# A nanobody against the loops of a bacterial cupin

The target, a bacterial cupin domain-containing protein, offers a site made mostly of loops, where acidic and basic side chains lie close to small hydrophobic patches. A binder must pair those charges and satisfy exposed backbone while still burying enough nonpolar surface to repay the loss of water. All structures and binding outcomes here were computed from modelled interfaces, not measured.

Target sequence: MSERDVFPDFIRALPMVDSPLASLRGWMLQTGQALAMFYEIPDGVDVPEHAHGAQWGVVLEGSIDFTIGGETRTYGRGDAYFVPDDVAHSAVIHPGYVGIDVFADADRYRPREED

Starting nanobody: EVQLQASGGGLVQAGGSLRLSCAASGRSISDYAMAWFRQAPGKEREFVTAIGSSGRETSYTDSVKGRFTISRDNAKNTVYLEMNSLKPEDTAVYYCATSETSNIFDLRKAEDILYWGQGTQVTVSS

Computed backbone of the complex, before any changes:
Amino acid sequence: MSERDVFPDFIRALPMVDSPLASLRGWMLQTGQALAMFYEIPDGVDVPEHAHGAQWGVVLEGSIDFTIGGETRTYGRGDAYFVPDDVAHSAVIHPGYVGIDVFADADRYRPREED
Amino acid sequence: EVQLQASGGGLVQAGGSLRLSCAASGRSISDYAMAWFRQAPGKEREFVTAIGSSGRETSYTDSVKGRFTISRDNAKNTVYLEMNSLKPEDTAVYYCATSETSNIFDLRKAEDILYWGQGTQVTVSS
């Protein structure tokens, strides 16, 4: 697809993550029990090693090299990945990545304040 | 404005332990990711560790993994750094920091920090 609008307008109308640095661009659907992030990362980004509650995700476009518990795998379009609770992980997100992550830590991110 | 006060530094022998505290005032930090940085003599401030607003998410620079533990107590508006197995290379002024963000990865570079605490000196003798 030459167009880059994987996410429809009602997803793009969700609050954006409160991360003013351009490395993490995403829209948030936040409940009391979980947080879903809808990511578009056209330039790619390296995500340093960290740990938190469980995370599940799926790649919609592009690819990600995900290191989970010391083991690295490449995930492409249609692949899902799972990071167990409190397992250390890092990632290389390649240019053109579009994906969805769901976090068990519902309060992991705060939405950007817009006036 | 948030104001940050780091304390708990001191002189300790290699292999020893210290616990630093960062008390916040003026505003609650319960919605913010928080970080510790350090500055050795003649060096730039460098990232040490960060913790997410709920205390669940953490990240550490490689040289301190397994030795340092960041934690927080939002009811006391305070962040802690527990330092074990200290090495002379850990000698530095330690600063707590934030940028009013929930994303710990916004706190990796000193140039991206909006609020710095006053530093506390940690000296590790051999």

Residues are numbered sequentially along each chain, without an antibody numbering scheme. In the starting model, the nanobody's CDR2 lay along target Glu49 to His52, while CDR3 reached target Asp18 to Leu21, Val47 to His50, and Tyr109 and Arg110. Each trial was built on the best design so far and compared with it, and changes always refer to the nanobody.

## The serines and the Leu21 contact

The first trial was S59A/D112S. In CDR2, Ser59 hydrogen-bonded to the backbone of target Glu49 and rested on His50, while Asp112 in CDR3 lay against target Leu21. The variant's predicted hold was far looser, and no reliable pose emerged. Alanine has no hydroxyl to offer the backbone, a plausible cost, although the second change may have contributed.

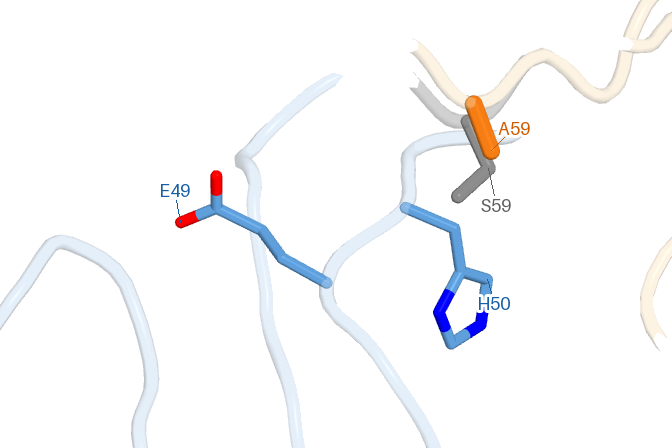
S59A beside target Glu49 and His50, with the old side chain gray, the new one orange and target residues blue. Throughout, dashed lines are the polar contacts of just the one model drawn; the discussion ignores those that don't recur across predictions.

S102D/D112G again replaced the aspartate on target Leu21, along with a CDR3 serine that met target Tyr109 and Arg110 and bonded to the latter's backbone. The model expected binding to fall sharply and could not place the nanobody with confidence. Aspartate might seem suited to a nearby arginine, but it cannot donate a hydrogen bond as serine does. Losing Asp112 remained an alternative explanation for both trials.

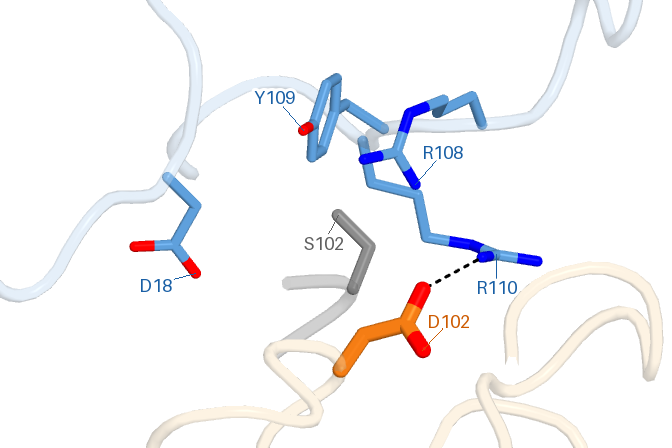
S102D with target Asp18, Arg108, Tyr109 and Arg110.

## Polar contacts across the CDRs

In Y32D/D106L, the original CDR1 tyrosine only grazed target Arg110, whereas CDR3's Asp106 hydrogen-bonded to target Ser19 and touched Leu21. Predicted engagement waned. Leu106 settled against target Asp18, Ser19 and Pro20, and Asp32 made no lasting contact. The nanobody gained contacts elsewhere but lost Thr101's bond to target Asp18 and some packing by Glu57 and Ser102, suggesting that its neighbours had to shift to accommodate the changes.

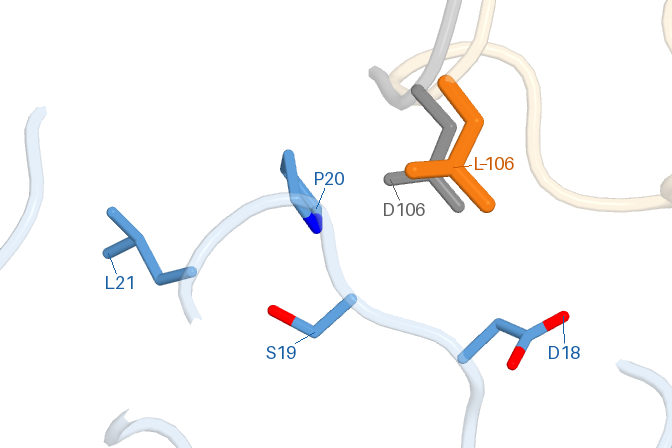
D106L beside target Asp18 through Leu21.

E57Y/T101H enlarged two polar residues. Glu57 in CDR2 lay against target His50, His52 and Arg108, forming a salt bridge with the arginine, and Thr101 in CDR3 bonded to the backbone of target Asp18. The variant lost heavily on predicted affinity, and its placement was uncertain. Tyrosine removes the charge that paired with the arginine, and either new ring may have been hard to fit.

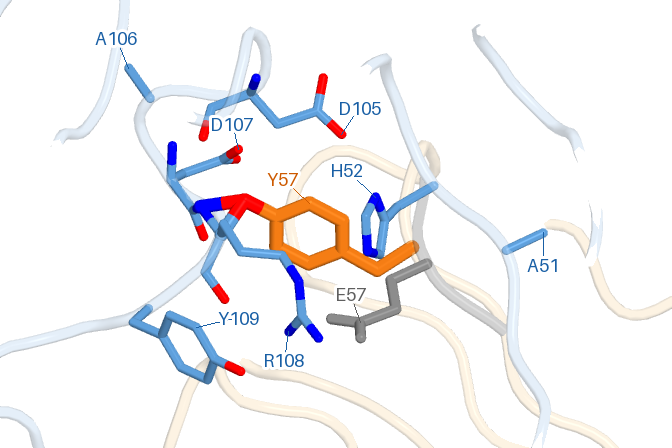
E57Y among target Ala51, His52 and Asp105 through Tyr109.

T58S/D106P changed a CDR2 threonine whose backbone bonded to that of target Ala51, plus the aspartate at target Ser19 and Leu21. The modelled hold was looser. Ser58 kept the backbone bond, which needs no particular side chain, and Pro106 touched only target Pro20. The same contacts of Glu57, Thr101 and Ser102 disappeared as with Y32D/D106L, hinting that position 106 influenced how the surrounding loops sat.

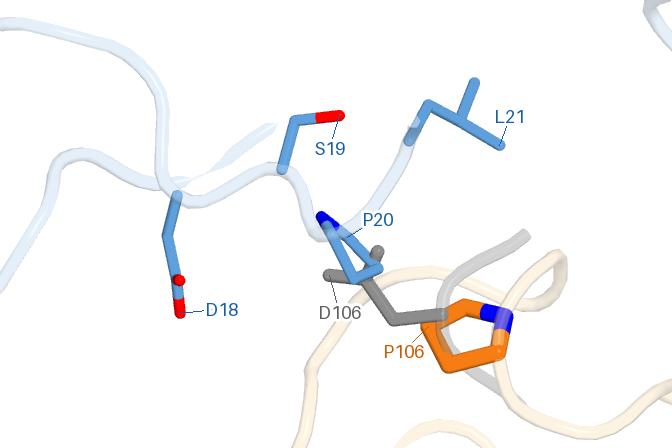
D106P beside target Asp18 through Leu21.

T101L/R108K replaced the threonine bonded to target Asp18 and the nanobody's own Arg108, which rested on target Pro48. Binding was expected to drop steeply, and no dependable pose was found. Leucine cannot form a side-chain hydrogen bond, and lysine preserves arginine's charge without its flat packing surface. Either could have mattered.

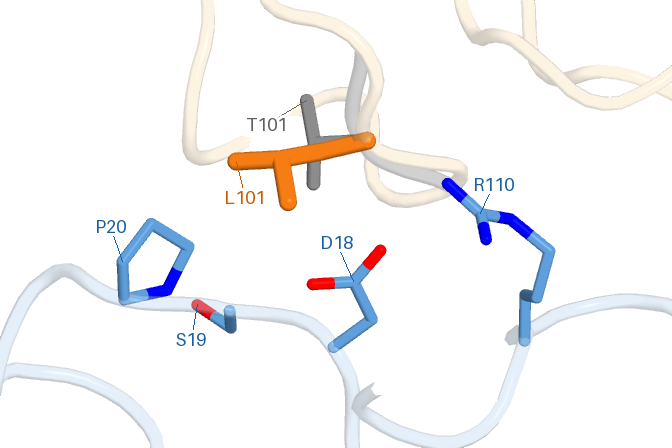
T101L, laid onto the earlier design's pose, with target Asp18, Ser19, Pro20 and Arg110.

T101G/N103D altered the same threonine and a CDR3 asparagine that bonded to target Ser19 and leaned on Tyr109. Computed engagement waned greatly, leaving the binding position unresolved. Aspartate has nearly the shape of asparagine but brings a negative charge close to target Asp18 and nonpolar side chains. Glycine may also have made the loop too flexible.

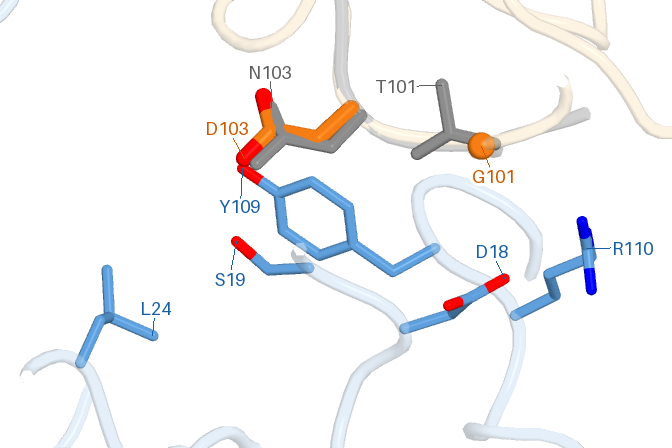
N103D and T101G with target Asp18, Ser19, Leu24, Tyr109 and Arg110.

## CDR1 and the middle of CDR3

Y32R/I104L involved two marginal contacts, Tyr32 with target Arg110 and CDR3's Ile104 with target His50. The variant lost by a wide margin on predicted affinity and had no trustworthy pose. Such light contacts do not explain the result, though repulsion between the two arginines or a change in loop shape might.

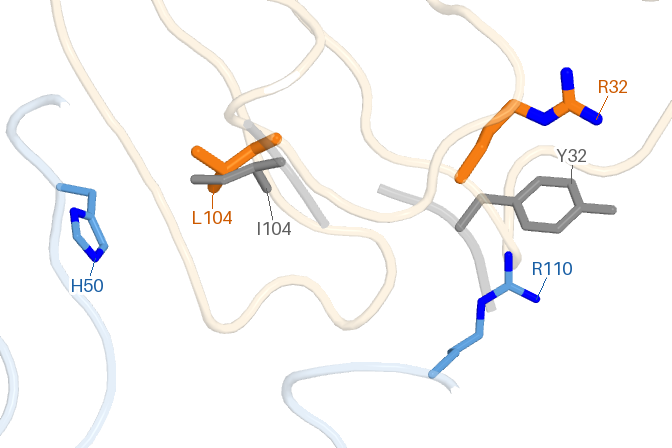
I104L and Y32R with target His50 and Arg110.

I104N/D106V made the isoleucine near target His50 polar and the aspartate bonded to target Ser19 hydrophobic. The predicted hold was much looser, again without a settled pose. Ile104 may have supported CDR3 from within, and branched valine may have fitted poorly at 106, but the pair did not separate these possibilities.

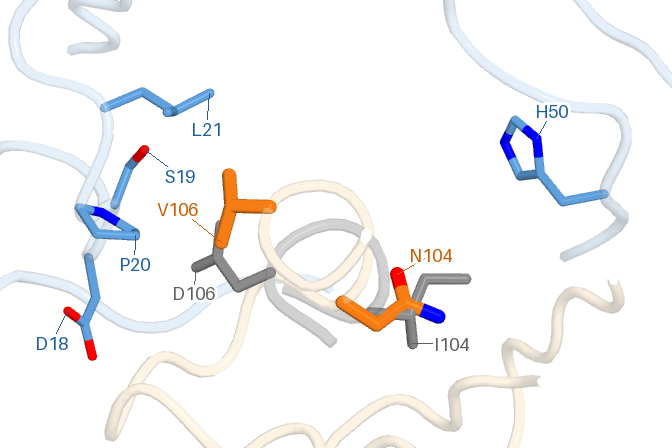
D106V and I104N with target Asp18 through Leu21 and His50.

Y32V/F105M changed the tyrosine at the edge of target Arg110 and the CDR3 phenylalanine covering target Val47, Pro48 and His50. The model expected a large fall in binding. Both replacements kept the same partners, and Glu57 lost its packing against target Arg108. That modest difference hardly accounts for the outcome. Flexible methionine may have filled the space less well than a ring, or Tyr32 may have had a structural role.

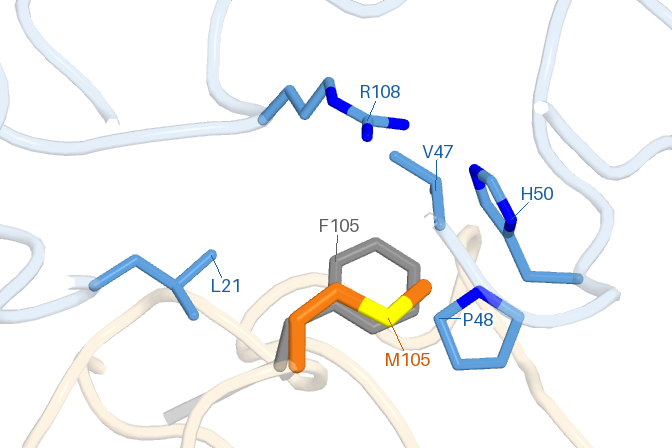
F105M with target Leu21, Val47, Pro48, His50 and Arg108.

D31R/N103M reversed the charge of a CDR1 aspartate lying on target Arg110 and replaced the asparagine between target Ser19 and Tyr109. Predicted engagement intensified, and this became the best design so far, with both changes carried forward.

Arg31 stayed on target Arg110 and reached Glu113 to form a salt bridge. Met103 gave up the hydrogen bond but packed against target Val17, Ser19 and Tyr109. Nanobody Ser102 gained two bonds to target Asp18 as Thr101 lost its one. The new charge pair and the added nonpolar packing could each have helped, and neither was tested alone.

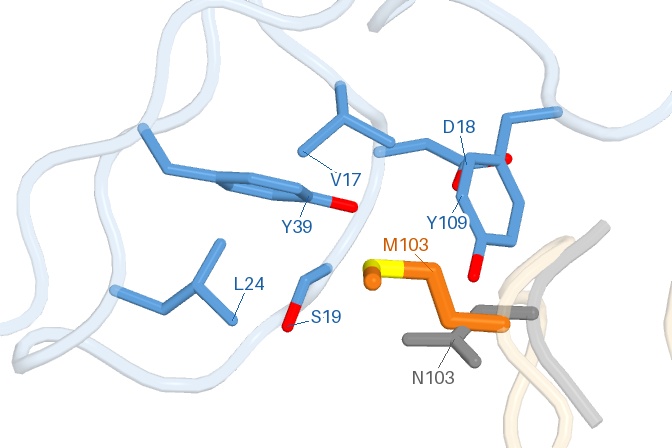
N103M among target Val17, Asp18, Ser19, Leu24, Tyr39 and Tyr109.

## Around the target's arginine loop and Pro20

R31D/E57S undid the arginine paired with target Glu113 and shortened the glutamate that met target His50, His52 and Arg108. Against the updated design, it lost heavily on computed affinity. Asp31 formed a salt bridge with target Arg110, and Ser57 managed a hydrogen bond to target Arg108, but the histidine contacts at 57 and Ser102's bonds to target Asp18 were gone. The new salt bridge apparently could not offset these losses.

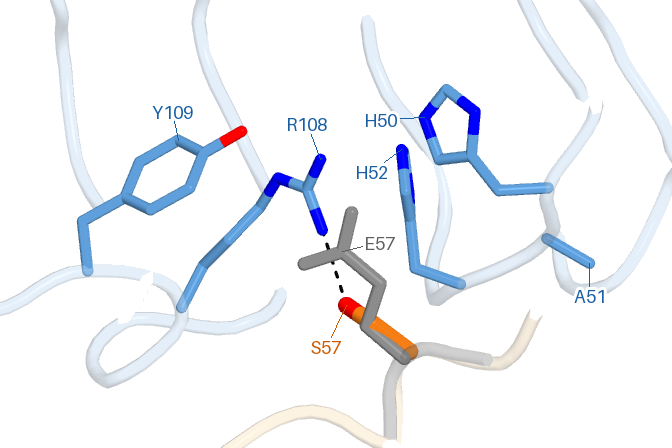
E57S with target His50, Ala51, His52, Arg108 and Tyr109.

E57N/S59H changed both the glutamate paired with target Arg108 and the serine bonded to the backbone of target Glu49. The predicted hold was far looser, with no convincing pose. Asparagine lacks glutamate's reach and charge, and histidine may have crowded the close approach to target His50.

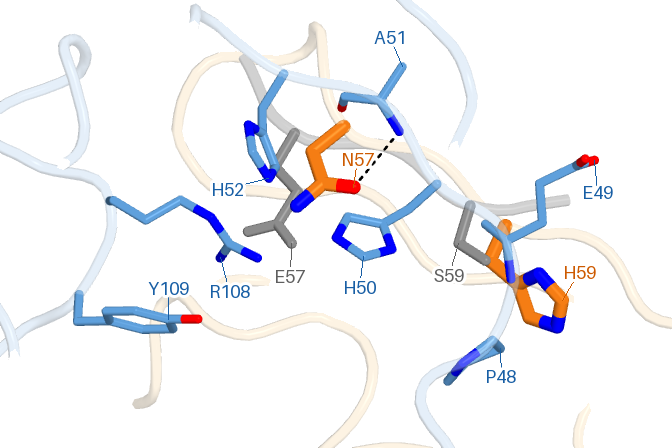
E57N and S59H beside target Pro48 through His52, Arg108 and Tyr109.

R27N/R108P removed two nanobody arginines: Arg27 in CDR1 had no persistent target contact, and Arg108 rested on target Pro48. Binding was expected to fall a long way, and the model gave no firm placement. Proline may have distorted CDR3 as well as removing the long side chain, although an indirect effect at 27 could not be excluded.

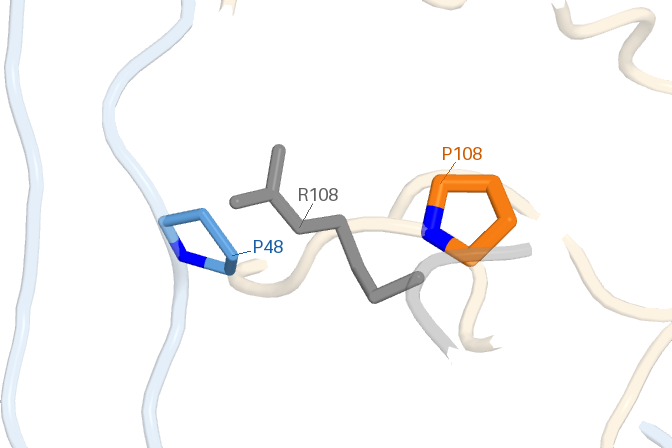
R108P, laid onto the earlier design's pose, beside target Pro48.

R31D/M103D put aspartates in place of the arginine at target Arg110 and Glu113 and the methionine on target Val17, Ser19 and Tyr109. Modelled engagement waned markedly. Asp31 only skimmed target Arg110, and Asp103 retained just Tyr109. The bonds from Ser102 to target Asp18 and from Asp106 to target Ser19 also vanished. Together with T101G/N103D, this suggested that the patch around 103 tolerated negative charge poorly.

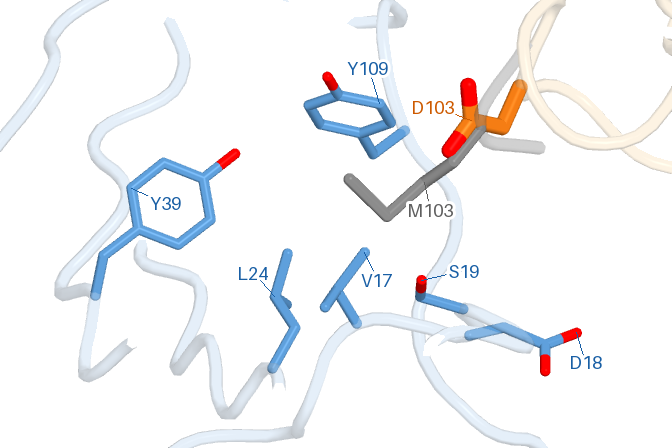
M103D among target Val17, Asp18, Ser19, Leu24, Tyr39 and Tyr109.

T58E/D106R changed the threonine whose backbone paired with target Ala51 and the aspartate that bonded to target Ser19 and now lay along Ser19, Pro20 and Leu21. The variant lost badly on predicted affinity and could not be positioned reliably. A long, charged arginine may have been too much for that close contact, while glutamate could have disturbed the CDR2 backbone pairing.

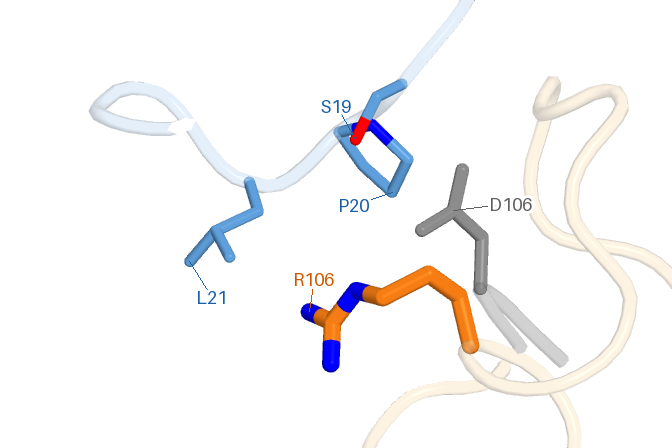
D106R beside target Ser19, Pro20 and Leu21.

S54F/E57T replaced a CDR2 serine that brushed target Asp107 and the glutamate bridging to target Arg108. The computed hold was much looser, and the pose remained undetermined. Phenylalanine may have been too bulky here. Tyrosine, serine, asparagine and threonine at 57 had now all accompanied large predicted losses, which pointed to a need for glutamate, though each came with another change.

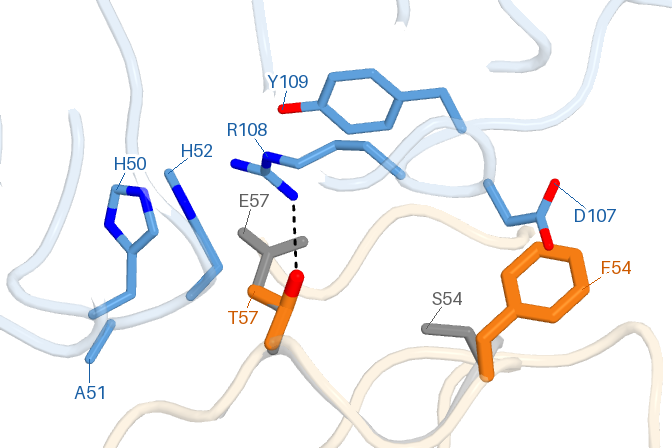
E57T and S54F with target His50 through His52 and Asp107 through Tyr109.

S53R/D106G lengthened a CDR2 serine in faint contact with target Asp107, Arg108 and Arg110, and removed the side chain lying along target Ser19 to Leu21. The model expected binding to rise substantially, and both changes were kept.

Arg53 hydrogen-bonded to the backbone of target Asp107 and packed along Arg108, Tyr109 and Arg110, despite the like charge of Arg110. Gly106 hardly met target Pro20, but CDR3 rearranged: Thr101 regained its bond to target Asp18, Met103 reached Pro20, and Phe105 left target Val47, Pro48 and His50 for Pro20, Leu21, Leu24 and Val45. Glycine may have allowed a repacking that the larger residues tried at 106 did not. Its share of the gain could not be separated from that of Arg53.

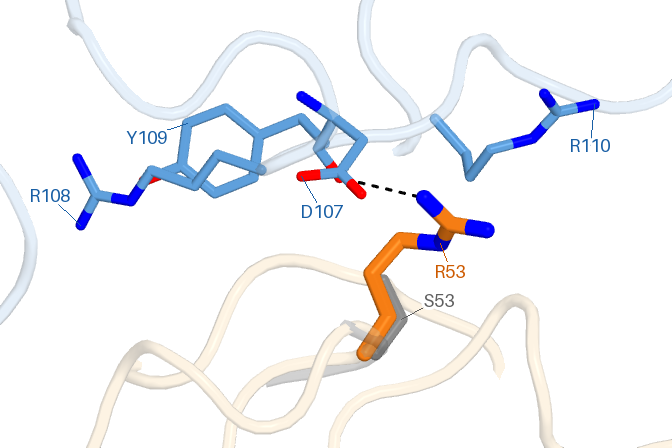
S53R beside target Asp107 through Arg110.

## The interface as a whole

The best design overall carried D31R/S53R/N103M/D106G. Its predicted binding was far stronger than that of the starting nanobody, and its interface was modelled with confidence.

Final nanobody: EVQLQASGGGLVQAGGSLRLSCAASGRSISRYAMAWFRQAPGKEREFVTAIGRSGRETSYTDSVKGRFTISRDNAKNTVYLEMNSLKPEDTAVYYCATSETSMIFGLRKAEDILYWGQGTQVTVSS

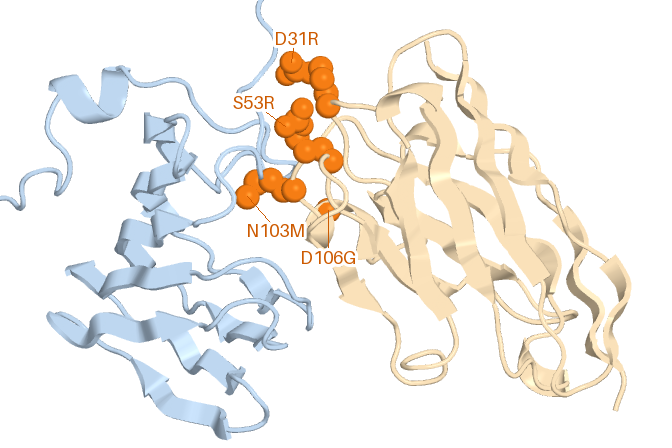
The final complex, with the target pale blue, the nanobody pale orange and side chains that differ from the start as orange spheres.

The predictions favor a polar CDR2 anchor. Nanobody Glu57 supplies a long acidic side chain for target Arg108 and the histidines, Ser59 a small hydroxyl for the Glu49 backbone, and position 58 a backbone bond to Ala51. Nanobody Arg56 and Lys65, never varied, pair with target Asp85, Asp86 and Asp105 and with Glu49, respectively. Arginines at 31 and 53 appear able to lie beside target Arg110 when they also find a polar partner, Glu113 or the Asp107 backbone.

In CDR3, the predictions favor small hydroxyl residues at 101 and 102 for target Asp18 and the Arg110 backbone, methionine at 103 for Val17 and Tyr109, phenylalanine at 105 for the Pro20 and Leu21 patch, and glycine at 106. They argue against neutralizing Glu57, placing aspartate at 102 or 103, or putting bulky residues at 101 or 106. Nanobody Tyr32, Ile104, Arg108 and Asp112 also seem best retained despite their sparse contacts. Because every trial paired two changes, these preferences remain inferences about individual positions.